Designing a minibinder for anti-sigma F factor

The target is anti-sigma F factor from Clostridium: MINVPNNNINIELLEYQANIKGIFDIKSIGSIIKTCHKEAISKYRNKSISNKFATCLYELIANAVEHGNENSNNKYVHINIAFLSNKITLRVEDEGQGFSWENYNYNFEESYEYRGRGLKIVKYYCDDLKFNHKGNIAYACIFI

Our starting binder is: PLTLKERIKKLAQEAKESPNPGLAGFFQGLAAEEAAIEAGLPEEEAEKLDNGVYDFALSKLDDFDVDKVLAQ

Computed backbone of the complex, before any changes:
Amino acid sequence: MINVPNNNINIELLEYQANIKGIFDIKSIGSIIKTCHKEAISKYRNKSISNKFATCLYELIANAVEHGNENSNNKYVHINIAFLSNKITLRVEDEGQGFSWENYNYNFEESYEYRGRGLKIVKYYCDDLKFNHKGNIAYACIFI
Amino acid sequence: PLTLKERIKKLAQEAKESPNPGLAGFFQGLAAEEAAIEAGLPEEEAEKLDNGVYDFALSKLDDFDVDKVLAQ
Repeated sequence: MINVPNNNINIELLEYQANIKGIFDIKSIGSIIKTCHKEAISKYRNKSISNKFATCLYELIANAVEHGNENSNNKYVHINIAFLSNKITLRVEDEGQGFSWENYNYNFEESYEYRGRGLKIVKYYCDDLKFNHKGNIAYACIFI
Repeated sequence: PLTLKERIKKLAQEAKESPNPGLAGFFQGLAAEEAAIEAGLPEEEAEKLDNGVYDFALSKLDDFDVDKVLAQ
């Protein structure tokens, strides 16, 4: 159980980017989102856009931790955010097996597929949501 | 009108009862921090209330205790 690499979370804040790598639990997700949300507020001075971004980022990280990495204590989530003049781009990568995103039902309400609830929220709030072929990397975009 | 403590307790309970307590706890925590700062609390205490609301929303606890959170 305790082979966690000391909750190592690395945050690199650049002028127009945030790059984060770490082993998260649901509690540490909140801290990271707070940091990224403040960066978006600072750069855009727009609560609506920044709240939309925080919502999408939260759900993507939660998906990576809970479904991608299955709450593993030794698998990383890699996050790359670009704060551009006309959009915010998000890239969230887990170290899991991926999933069949092409057949994912965003609208079903009685499924026990827990990925559906968070990704439904991302799909509604972001302007674009895509995955690599394997399904372990999510790309999202929010237009300014 | 609600006191600061009553307002923050209400924010915490609403987040815990949300269909998505983690996301609701994040935003209600920010609201609690903002309310605390407006009421004149030190930034460190406002941050404790923010984190406390988030933690409470994800916990099994039944009641949010503002004074206990600030004492931590």

Every structure and binding outcome here comes from a model, not from a measurement.

1. We begin with L23V/F26H/E33A/E34D, all in binder helix 2. L23 rests against the target's T55 and Y58, and F26 against its I33, K34, H37 and A54; the glutamates only graze target lysines. Engineered into the starting design, our reference, these mutations greatly loosen predicted binding. No reliable pose emerges, perhaps because valine and histidine offer less nonpolar surface.

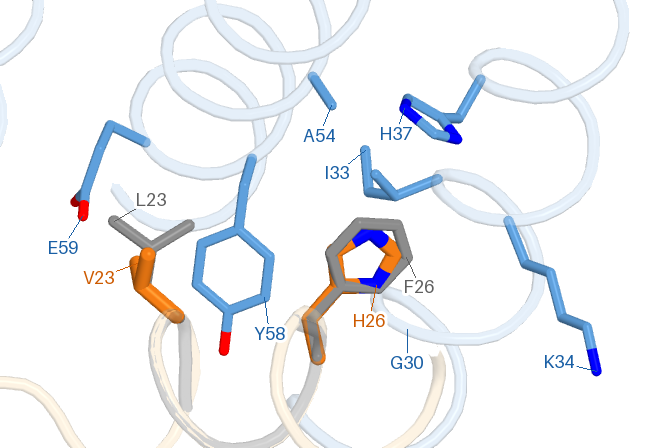
F26H/L23V overlaid on the reference pose near target I33, K34 and Y58, with old side chains gray, new ones orange and target residues blue. Dashes in these pictures mark polar contacts in a single prediction; the text counts only contacts that most of the models share.

2. F26S/D50Q changes that same phenylalanine, along with a helix 3 aspartate salt-bridged to target K34. If it goes ahead, the reference is expected to remain much the better binder. The model cannot place this candidate confidently; losing the ring, the charge or both could be responsible.

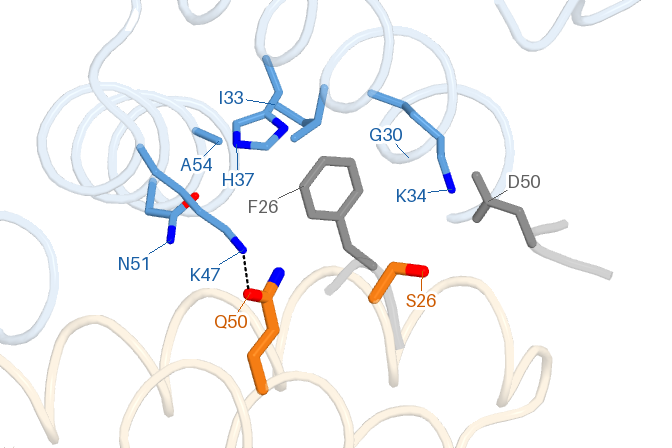
F26S/D50Q beside target I33, K34 and H37.

3. In L30S/L58S, one leucine brushes target H37 from helix 2, and the other meets target I26 from helix 3. Against the reference, the predicted advantage goes to the reference. The pose is uncertain, and serine is probably a poor substitute for nonpolar bulk.

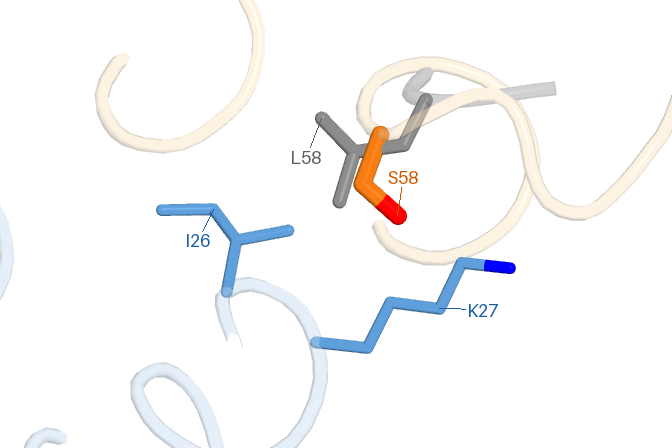
L58S near target I26 and K27.

4. G22F/D55Y replaces a helix 2 glycine skimming target Y58 and a helix 3 aspartate touching target K27. These mutations sharply weaken predicted binding, leaving no dependable pose. Position 22 may lack room for a ring, though neither change is tested alone.

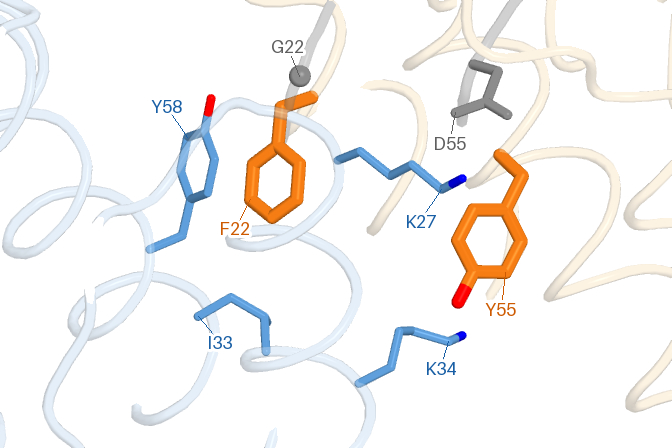
G22F/D55Y with target K27 and Y58.

5. Next is Q13M/D50W. Q13, in helix 1, has no lasting target contact, while D50 pairs with target K34. With this change, the model expects the reference to be far outperformed. W50 lies against target G30 and K34; binder F26 gains G30 but loses H37, and binder L30 reaches K34. M13 stays out of the interface, so the likely explanation is tryptophan covering the surface that a glycine leaves exposed. This becomes the reference.

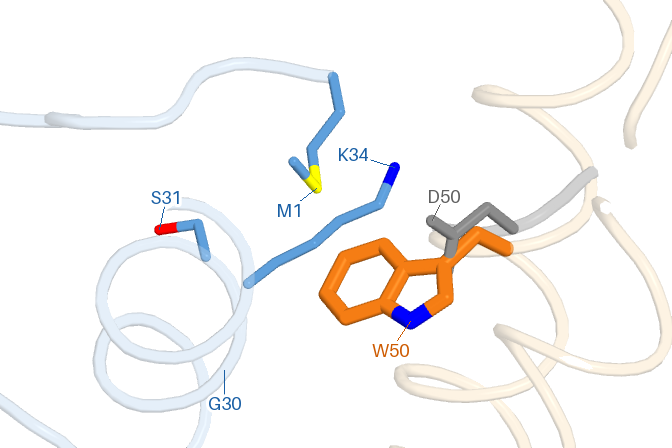
D50W beside target G30, S31 and K34.

6. Consider N20M/I37K/D55W/L58F. The loop residue N20 hydrogen-bonds to target E59, I37 in helix 2 makes no regular contact, D55 now just grazes target K27, and L58 touches target I26. Compared with the reference, the candidate has the predicted advantage. M20 meets target I121, W55 covers target K27 and S28, and F58 also leans on K27; K37 finds no steady partner. The rings plausibly suit the lysine's hydrocarbon stem, but the credit cannot be divided. We carry all four mutations forward in the new reference.

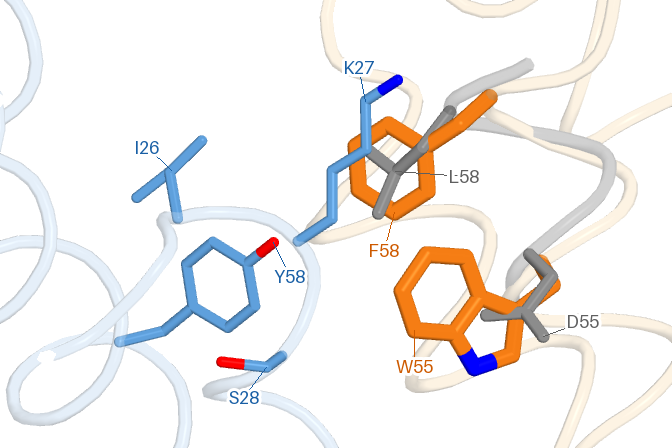
D55W/L58F around target I26, K27 and S28.

7. F26V/F27L alters neighbors in helix 2: F26 now contacts target G30, I33, K34 and A54, and F27 contacts target N51. Built into the reference, the pair loosens predicted binding severely, with no trustworthy pose. Both replacements are hydrophobic, so size and shape probably matter too.

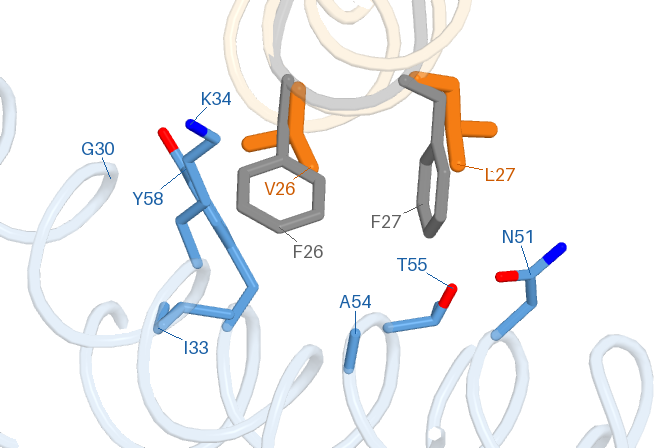
F26V/F27L overlaid on the reference pose near target I33, N51 and A54.

8. L30M/E33Y changes two residues facing target K34, with L30 nestled against it and E33 forming a salt bridge. If we make them, the reference should remain the far stronger predicted binder. Docking becomes uncertain, possibly because the charge pair is gone.

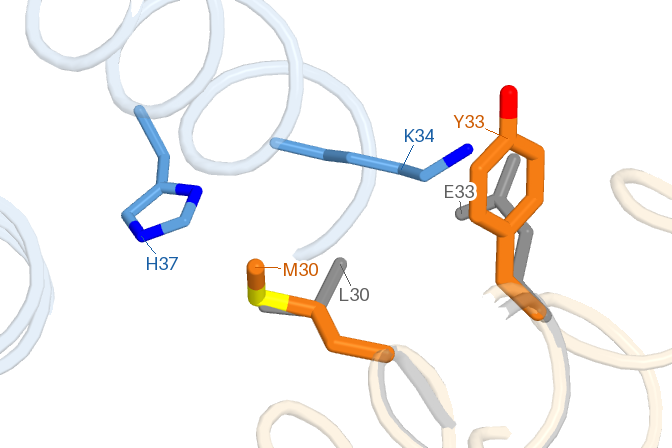
L30M/E33Y overlaid on the reference pose by target K34 and H37.

9. L23V/E33Y combines that glutamate swap with a change to the leucine touching target T55, Y58 and E59. The computed comparison heavily favors the reference. No convincing pose appears; valine may have too short a reach, but E33Y is also a suspect.

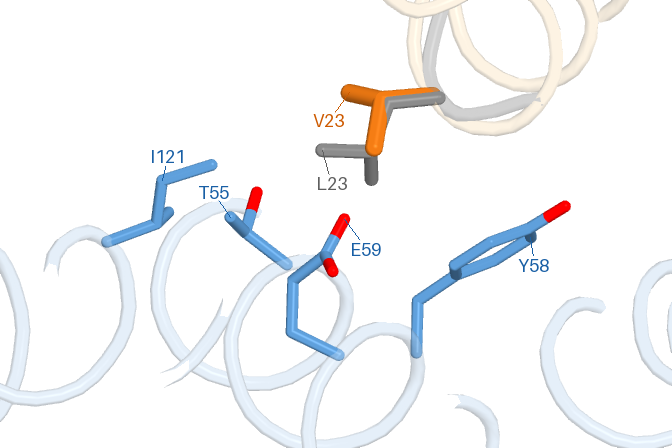
L23V overlaid on the reference pose near target T55, Y58 and E59.

10. L23Q/W55Q puts glutamine at that leucine and at the tryptophan covering target K27 and S28. These mutations weaken predicted binding. Q23 keeps the leucine's partners and hydrogen-bonds to target E59 and the T55 backbone, while Q55 bonds to the K27 backbone. Binder Y54 loses its bond to target Y58. Apparently the new hydrogen bonds do not repay the lost nonpolar surface.

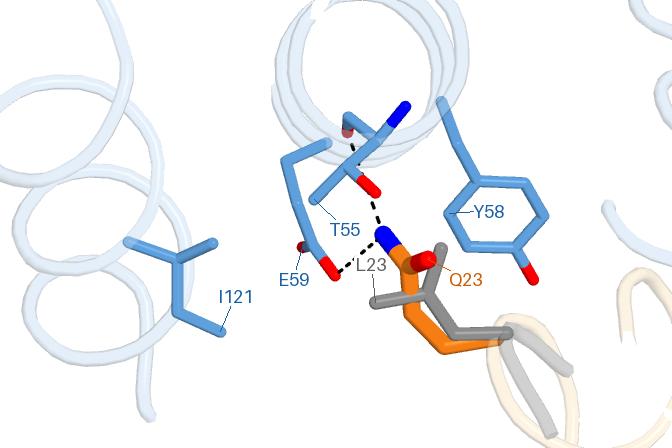
L23Q among target T55, Y58 and E59.

11. F26Y/E34D/E47D/Y54E spans both contacting helices. F26 sits by target I33, E34 pairs with target K47, and E47 brushes target K34. Y54 lies against target K27, G30 and Y58, hydrogen-bonding to the first two through their backbone, and also to Y58. If this goes ahead, the reference is predicted to bind far better. Y26 gains hydrogen bonds to target H37 and the K34 backbone, and D47 pairs with K34. However, D34 loses its salt bridge, E54 hardly reaches the target, and binder W55 loses its contacts. Removing the tyrosine at 54 is a likely contributor.

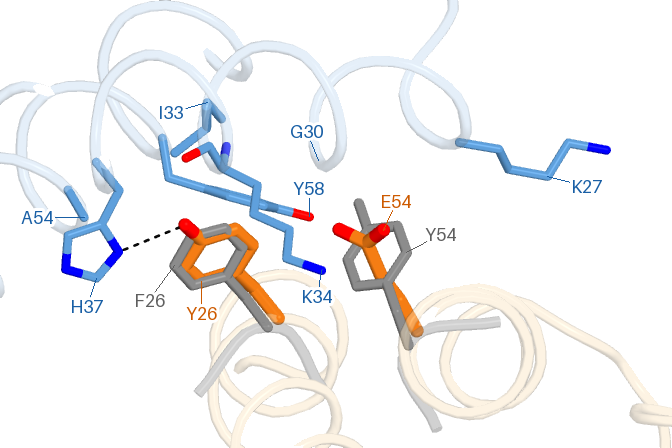
F26Y/Y54E around target G30, K34, H37 and Y58.

12. F27V/E33Y/Y54M/F58I changes Y54 again, plus the residues contacting target N51, K34 and K27, respectively at 27, 33 and 58. Set against the reference, the candidate is at a large predicted disadvantage. Its placement is unresolved, perhaps because flexible or branched side chains cannot reproduce the flat rings.

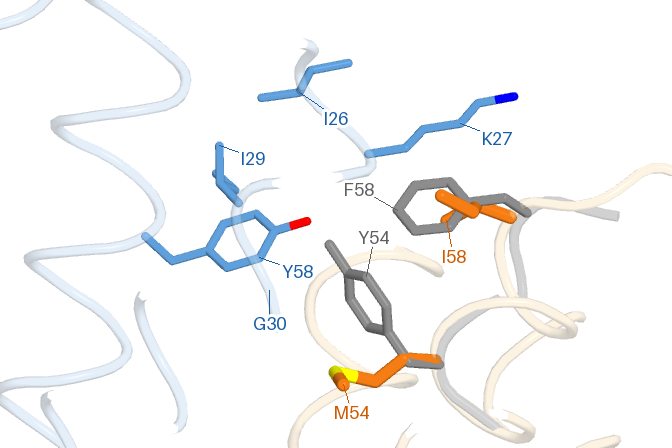
Y54M/F58I overlaid on the reference pose near target K27, G30 and Y58.

13. G22K/L30S/W55E/F58S replaces the glycine near target Y58, the leucine on target K34 and both rings flanking target K27. Predicted binding falls steeply, and the model settles on no pose. Stripping away so much hydrophobic surface is a plausible cause.

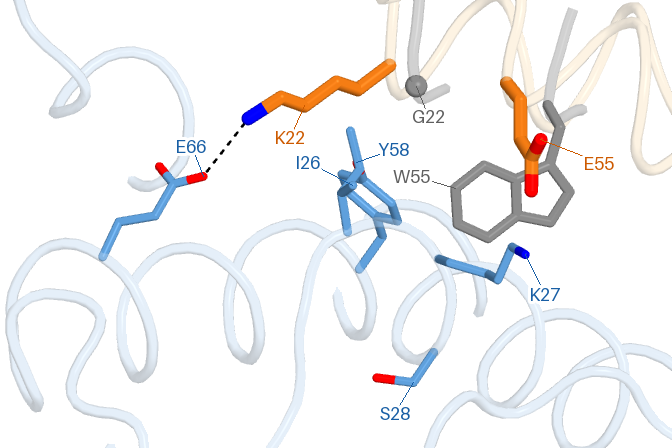
W55E/G22K with target K27, S28 and Y58.

14. F26D/F27W/L30F/F58Y changes residues touching target I33, N51, K34 and K27, in that order. With these in place, the reference is expected to stay far ahead. There is no credible pose to inspect, but aspartate beside I33 would be costly to bury, and the larger side chains may crowd.

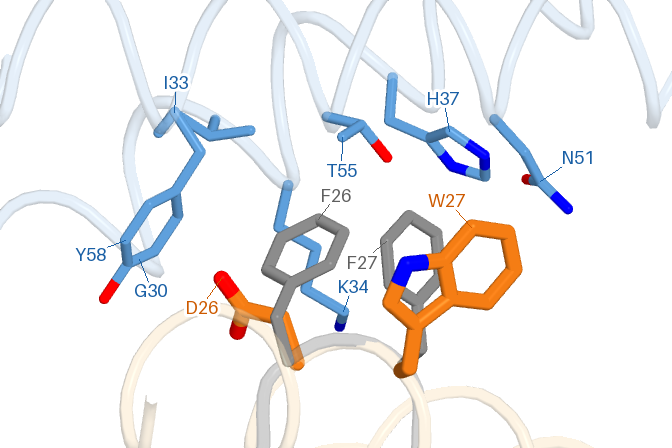
F26D/F27W overlaid on the reference pose near target I33, K34 and N51.

15. F26W/E47Q/Y54S/F58Y alters the rings at target I33, Y58 and K27, and the glutamate grazing target K34. On computed binding, the reference wins by a wide margin. The pose is again uncertain; serine presumably cannot fill the tyrosine's place, and tryptophan may fit poorly at 26.

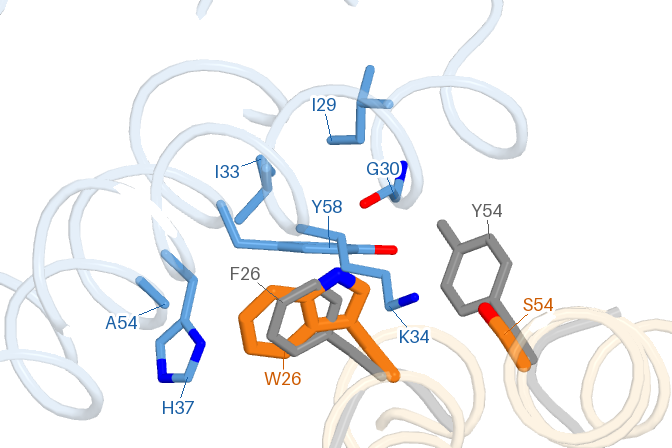
F26W/Y54S overlaid on the reference pose near target G30, I33 and Y58.

16. W50E/W55E replaces the tryptophan on target G30, S31 and K34 and the one on target K27 and S28. Engineered into the reference, the mutations greatly loosen predicted binding. Both glutamates form salt bridges, E50 with K34 and E55 with K27, but their positions lose touch with G30, S31 and S28. Exposed charge pairs seem to be worth less here than broad coverage.

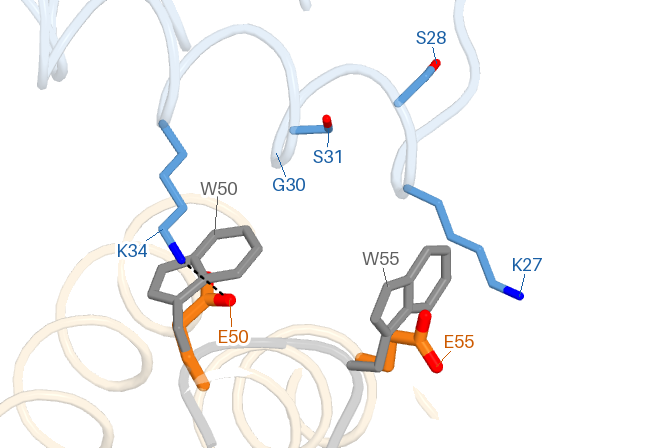
W50E/W55E facing target K27 and K34.

17. F27Y/Y54F adds a hydroxyl to the ring on target N51 and removes one from the ring hydrogen-bonded to target Y58 and the K27 and G30 backbone. If it goes ahead, the reference remains much the better predicted binder. Y27 gains bonds to target T55 and the N51 backbone, but F54 loses all the tyrosine's hydrogen bonds and its contact with Y58. The hydroxyl at 54 may help anchor the interface, although F27Y could share the blame.

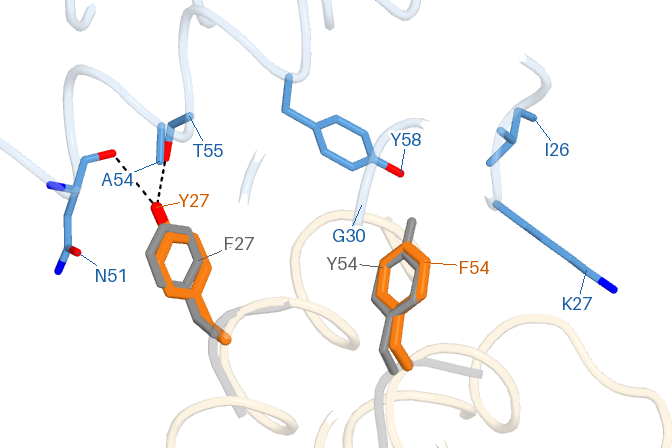
Y54F/F27Y around target G30, N51, T55 and Y58.

The best design is candidate 6, carrying Q13M/N20M/I37K/D50W/D55W/L58F, with a confidently modelled interface and far better predicted binding than the start: PLTLKERIKKLAMEAKESPMPGLAGFFQGLAAEEAAKEAGLPEEEAEKLWNGVYWFAFSKLDDFDVDKVLAQ

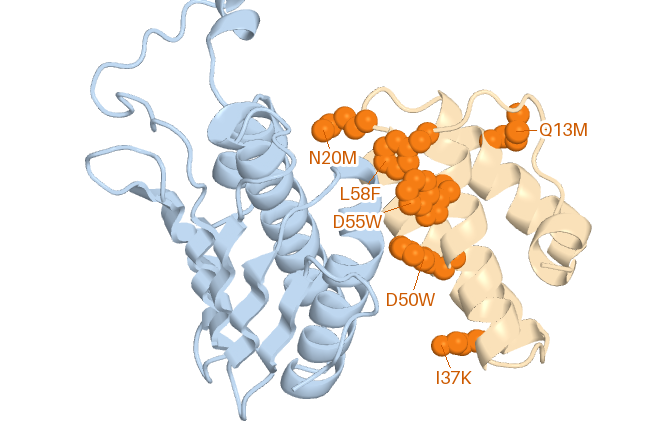
The final complex, with the target pale blue, the binder pale orange and side chains that differ from the start as orange spheres.

So what does this target want? The predictions favor broad hydrophobic and aromatic coverage, even around its lysines. On binder helix 3, that means W50 over target G30, S31 and K34, W55 and F58 against target K27, and Y54 supplying both a ring and hydrogen bonds near target G30 and Y58.

On helix 2, they favor L23 against target T55 and Y58, F26 between target G30, I33, K34 and A54, F27 on target N51, and L30 on target K34. Binder E33 and E34 add salt bridges to target K34 and K47, and M20 reaches target I121 from the loop.

They disfavor exchanging nonpolar contacts for polar or charged side chains, adding bulk at G22, and assuming that any ring will do at 26, 27 or 54. Because every candidate combines mutations, these preferences for individual positions remain inferences.